The binder covers a patch of strands and loops on a CspA-family cold shock protein from Pedobacter, where aliphatic and methionine side chains lie beside arginines, amides and exposed backbone.

Target sequence: MKRIGKIINLNYALGIGEISDRNDQEIFFDIADISGVAEPNCTVQFEIEMKLQGLRAIKVIPIDSSN

Starting minibinder, 94 residues: QLPLRKVYVNDKKASVSVEKGLLILEFEFKVPDEIIKKFKEIEKEIEKEIGKDKKHAVYDIDEDETTFVFAEGLSDKILSLIEDFFKAAVKAAQ

A model of the two together, with the target as the first chain:
Amino acid sequence: MKRIGKIINLNYALGIGEISDRNDQEIFFDIADISGVAEPNCTVQFEIEMKLQGLRAIKVIPIDSSN
Amino acid sequence: QLPLRKVYVNDKKASVSVEKGLLILEFEFKVPDEIIKKFKEIEKEIEKEIGKDKKHAVYDIDEDETTFVFAEGLSDKILSLIEDFFKAAVKAAQ
Repeated sequence: MKRIGKIINLNYALGIGEISDRNDQEIFFDIADISGVAEPNCTVQFEIEMKLQGLRAIKVIPIDSSN
Repeated sequence: QLPLRKVYVNDKKASVSVEKGLLILEFEFKVPDEIIKKFKEIEKEIEKEIGKDKKHAVYDIDEDETTFVFAEGLSDKILSLIEDFFKAAVKAAQ
């Protein structure tokens, strides 16, 4: 299932990112699951997968970052 | 447990399925805000039983589709609430 959101935090020390989706749900992801280069406020598409830490974003792909 | 099934309302699908342990409710239409409110009530019930340490439910809604995803391992009480929730969402589309 493909979803859309915006990266609102990247913690490089912990390797953890946070997405706010279009319904204002906060979803964590591993920075290693990003394809390409990502920055805060970047629009991404992603999928949901169950991990030990709960539901997480995976297959995080930056899309048109024109704001 | 919740029965896996597909239901059609005005040629639009509503379904209950399991994928990799996740319970997935999918609708080929945008559900009304009252259904989102009910979803949030279910989230609170899950938090009462399991806590807020892990995300256990998430939804996605746009003009054409709505999806609700629930983690595995939910109690029979919660699963019953989700069943009633699915029925309410289907009825709201009629």

All structures and effects here come from comparing computed models, and none is measured. Each mutant is made from, and judged against, the best design so far, called the incumbent. Replacements are always in the binder.

## Val58→Ile + Thr67→Ser

Val58, on the binder's fourth strand, packs against target Ile27, Ile48 and Leu55; Thr67, on the fifth, rests on target Met1. The pair likely favors complex formation, and this mutant becomes the incumbent. Ile58 contacts target Gln25, Ile27 and Ile48, while Ser67 hydrogen-bonds to target Arg3. Fuller packing or the new bond could be responsible.

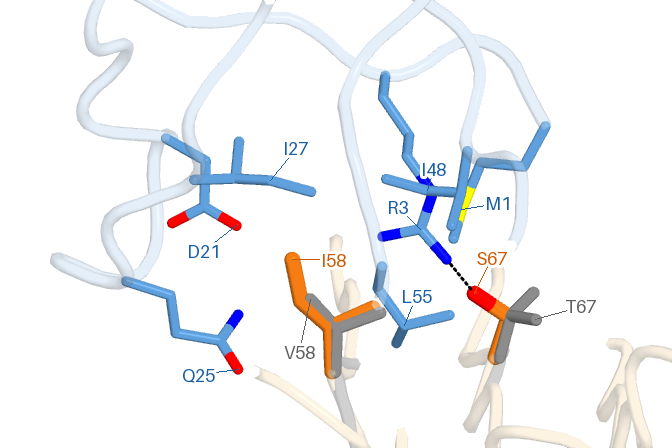
Val58→Ile + Thr67→Ser near target Arg3, Gln25, Ile27 and Ile48, with old side chains gray, new ones orange and target residues blue. In every panel, a dashed line is a polar contact in that particular model; the text goes by what most predictions agree on, which may be fewer bonds.

## Lys55→Tyr

The binder's loop residue Lys55 hydrogen-bonds to the target's Glu26 backbone, packs on Ile27 and Leu55, and pairs backbones with Leu55. With tyrosine, the modelled complex seems far more loosely bound. Backbone pairing survives, but the ring lies against target Phe28, apparently a poor exchange for lysine's other contacts.

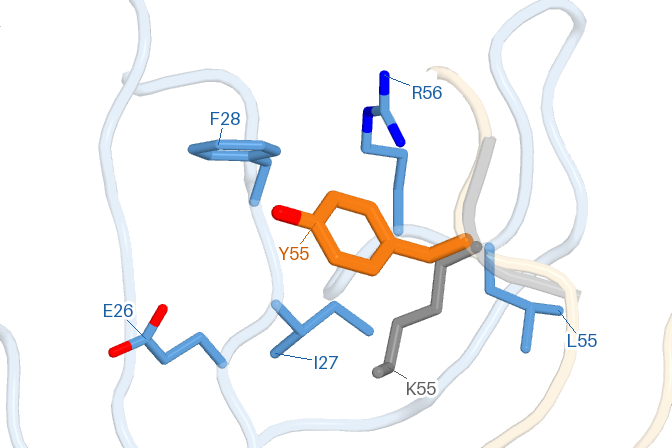
Lys55→Tyr beside target Glu26, Ile27, Phe28 and Leu55.

## Lys20→Gly

Lys20, in a binder loop, lies near the like charge of target Lys59. Its replacement is predicted to do essentially nothing to binding, so the incumbent stays. Glycine only grazes target Met50, and any repulsion it relieves is probably minor.

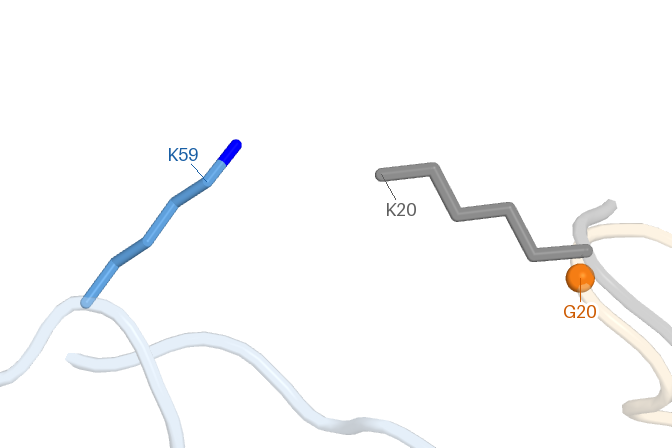
Lys20→Gly near target Lys59.

## Phe39→Thr + Glu72→Tyr

Phe39, in the binder's first helix, scarcely meets target Gln25, and loop residue Glu72 brushes target Met50. The predicted result is much poorer binding. The model finds no reliable placement for this mutant, and such faint original contacts explain little.

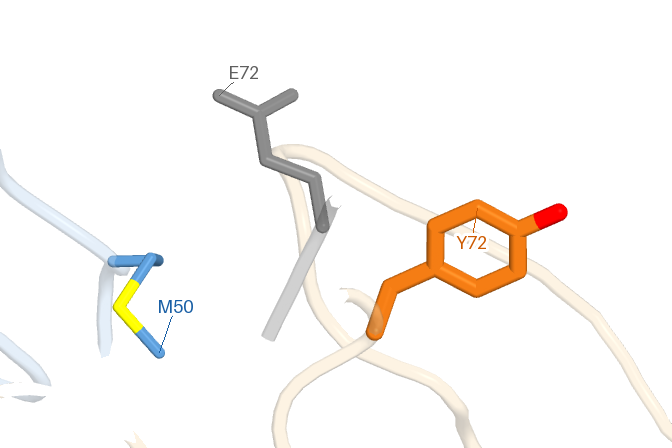
Glu72→Tyr near target Met50.

## Lys20→Tyr + Tyr59→Asp

Binder Lys20 sits near target Lys59. Tyr59, on the fourth strand, packs on target Asn23 and Gln25 and makes a backbone hydrogen bond to Gln25. In this binder, the pair sharply reduces predicted binding. The mutant's position on the target is uncertain. Losing the ring at 59 is a plausible cause, though tyrosine at 20 may contribute.

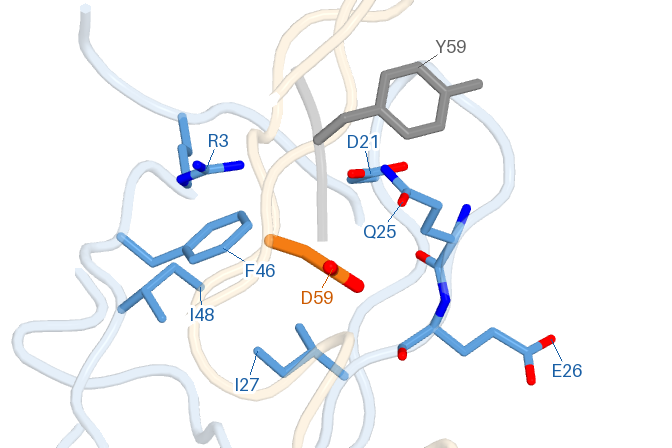
Tyr59→Asp, laid onto the earlier design's pose, near target Gln25, Glu26 and Ile27.

## Leu22→Met

Leu22, on the binder's third strand, packs against target Ile48 and Met50. Methionine likely favors complex formation and is carried forward in the new incumbent. It keeps both partners and adds target Glu49 and Leu55, while binder Val69 and Ala71 also settle against Leu55. A longer, unbranched side chain seems to follow this largely hydrophobic surface more closely.

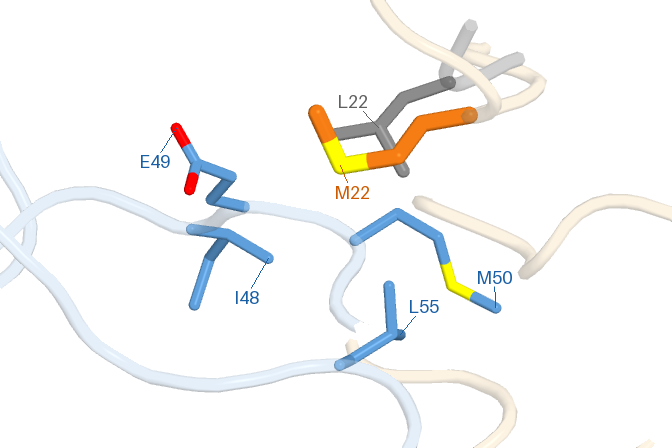
Leu22→Met against target Ile48, Glu49, Met50 and Leu55.

## Glu65→Leu + Val69→Glu

On the binder's fifth strand, Glu65 touches target Met1 and Val69 touches target Leu55. With both replaced, the complex is expected to be far more loosely bound. Leu65 still meets Met1. Glu69 gives up Leu55 for a salt bridge to target Arg3, which loses its contacts with binder Asp60 and Ser67. A charge beside the hydrophobic patch may cost more than it earns, although its effect is not isolated.

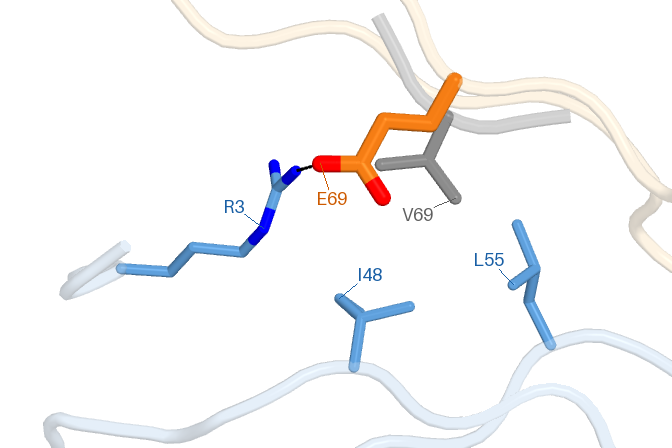
Val69→Glu among target Arg3, Ile48 and Leu55.

## Lys55→Tyr with Met22 present

In the current incumbent, binder Lys55 packs on target Glu26 and Leu55 and hydrogen-bonds to both backbones. The prediction for tyrosine is greatly reduced binding. The ring lies on target Ile27 and Phe28, and the Glu26 bond disappears. Binder Lys54 leaves target Leu52 and Gln53 for a salt bridge with Glu26, suggesting that the ring disturbs the loop's grip.

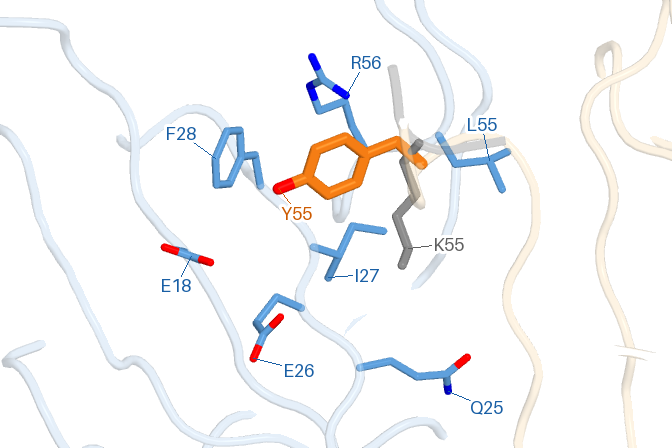
Lys55→Tyr with target Glu26, Ile27, Phe28 and Leu55.

## Lys55→Ala

This replacement shortens the binder lysine that spans target Glu26 and Leu55. The computed outcome is much poorer binding. Alanine keeps the packing and backbone pairing with Leu55 but loses Glu26. Bulk alone therefore seems not to explain tyrosine's result: lysine's reach and terminal amine probably matter.

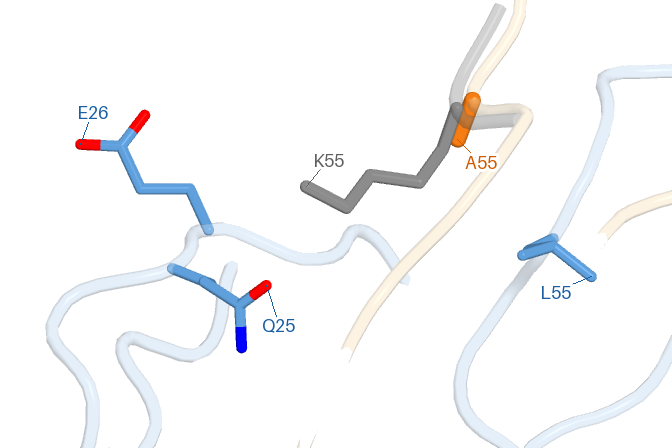
Lys55→Ala near target Gln25, Glu26 and Leu55.

## Asp60→Ser

Asp60, on the binder's fourth strand, forms a salt bridge with target Arg22, hydrogen-bonds to Asn23, and packs on Met1 and Arg3. Serine here reduces predicted binding. Short and neutral, it only skims target Arg3 and Asn23, presumably leaving this basic corner without a needed countercharge.

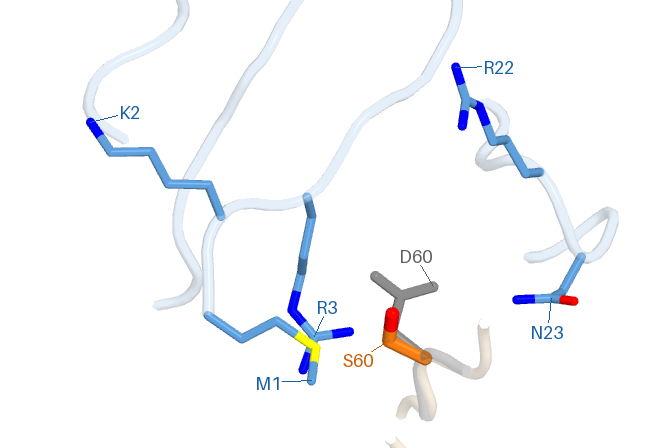
Asp60→Ser near target Met1, Arg3, Arg22 and Asn23.

## Asp60→Trp

The same binder aspartate, partner of target Arg22 and Asn23, gives way to a large ring. Tryptophan likely disfavors complex formation strongly. The binder shifts, and Trp60 packs on target Asp21, Gln25, Glu26, Ile27, Phe46 and Ile48. This broad contact apparently cannot repay the lost salt bridge and the hydrogen bonds surrendered by binder Lys54 and Lys55.

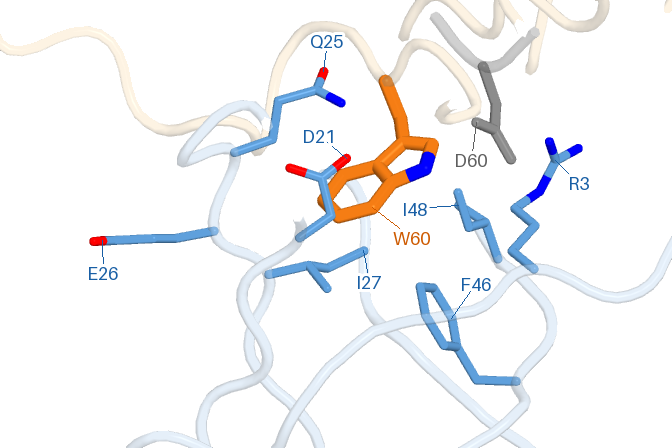
Asp60→Trp, with the old binder laid onto the new pose, near target Gln25, Ile27, Phe46 and Ile48.

## Lys54→Ile

Binder Lys54 meets a target loop, hydrogen-bonding to the Leu52 backbone and packing on Gln53 and Gly54. With isoleucine, the modelled complex seems more loosely bound. The branched side chain makes only glancing contact with Gln53 and Gly54 and has no hydrogen-bond donor, which probably accounts for the decline.

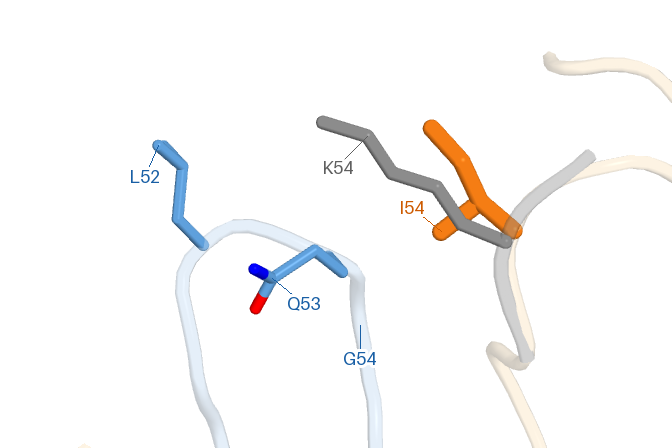
Lys54→Ile beside target Leu52, Gln53 and Gly54.

## Asp60→Glu

Binder Asp60 engages target Met1, Arg3, Arg22 and Asn23. Lengthening it is predicted to leave binding about the same, and the incumbent is retained. Glutamate preserves all these contacts, though it approaches the like charge of target Asp21. The carboxylate appears to matter more than its exact reach.

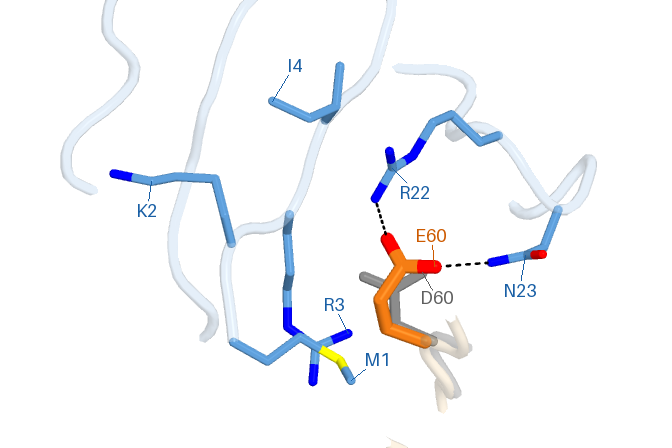
Asp60→Glu near target Met1, Arg3, Arg22 and Asn23.

## Ile58→Thr

Binder Ile58 packs on target Gln25, Ile27 and Ile48. For threonine, the forecast is poorer binding. It keeps Ile48 and hydrogen-bonds to target Arg3 and Gln25, but loses Ile27, while binder Asp60 and Ser67 lose their bonds to Asn23 and Arg3, respectively. The site seems to prefer nonpolar bulk to a polar group that competes with its neighbors.

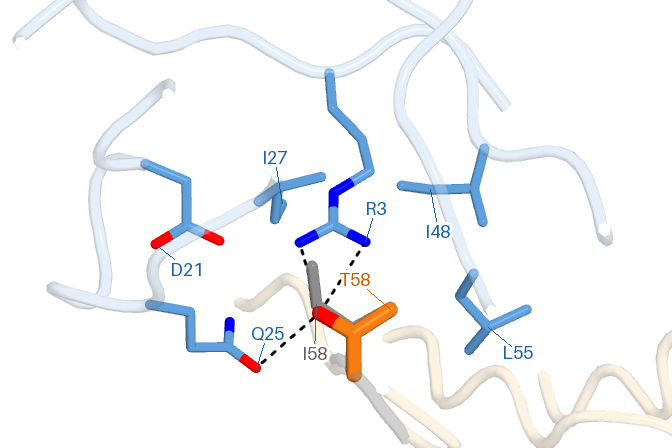
Ile58→Thr among target Arg3, Gln25, Ile27 and Ile48.

## Tyr59→Arg

Binder Tyr59 lies across target Asn23 and Gln25, with a backbone bond to Gln25. Arginine at this position markedly reduces predicted binding. It adds hydrogen bonds to Gln25 and the Asn23 backbone but no longer packs on Asn23, and binder Lys55 loses its bond to target Glu26. The flat ring may cover these amides better than a flexible, charged chain.

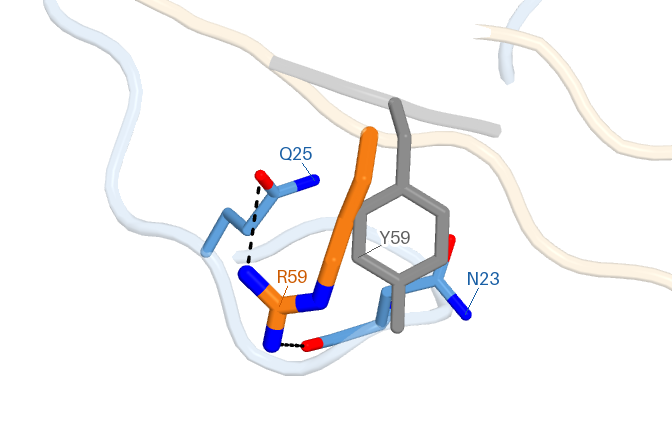
Tyr59→Arg beside target Asn23 and Gln25.

## Lys55→Arg + Thr66→Ile

Binder Lys55 holds target Glu26 and Leu55, while Thr66, on the fifth strand, hardly reaches target Met1. Together, the replacements likely disfavor complex formation. Arg55 keeps both hydrogen bonds but packs on target Ile27 instead of Glu26, and Ile66 finds no stable partner. Binder Met22 and Glu65 also lose target Met50 and Met1, respectively. Either replacement could be responsible.

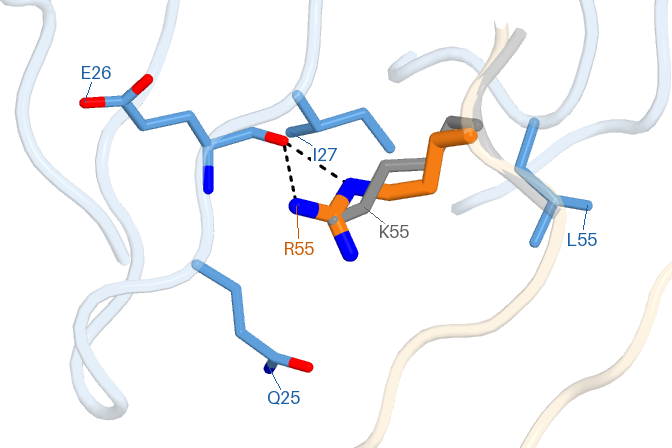
Lys55→Arg with target Gln25, Glu26, Ile27 and Leu55.

## What the target asks of a binder

The best design carries Leu22→Met + Val58→Ile + Thr67→Ser. Its interface is modelled with confidence, and it is predicted to bind far better than the starting design.

Final sequence: QLPLRKVYVNDKKASVSVEKGMLILEFEFKVPDEIIKKFKEIEKEIEKEIGKDKKHAIYDIDEDETSFVFAEGLSDKILSLIEDFFKAAVKAAQ

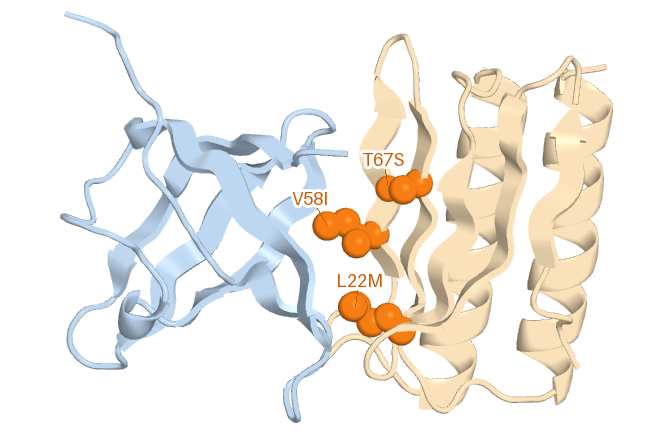
The whole final complex, with the target pale blue, the binder pale orange and side chains that differ from the start as orange spheres.

The predictions favor nonpolar cover for target Ile27, Ile48, Met50 and Leu55: methionine at binder position 22 and isoleucine at 58, supported by Val69 and Ala71. They favor lysines at binder positions 54 and 55, bonding to the target's Leu52 and Glu26 backbones, and tyrosine at 59 over target Asn23 and Gln25. Binder position 60 calls for aspartate or glutamate facing target Arg22. Nearby, binder Ser67 bonds to target Arg3, though its separate contribution is unknown.

The models argue against shortening or adding a ring to binder position 55, removing the carboxylate at 60, and putting isoleucine at 54, threonine at 58 or arginine at 59. A charge at 69 is also suspect. On this surface, a new hydrogen bond or salt bridge is not expected to help when it displaces the packing and bonds already in place.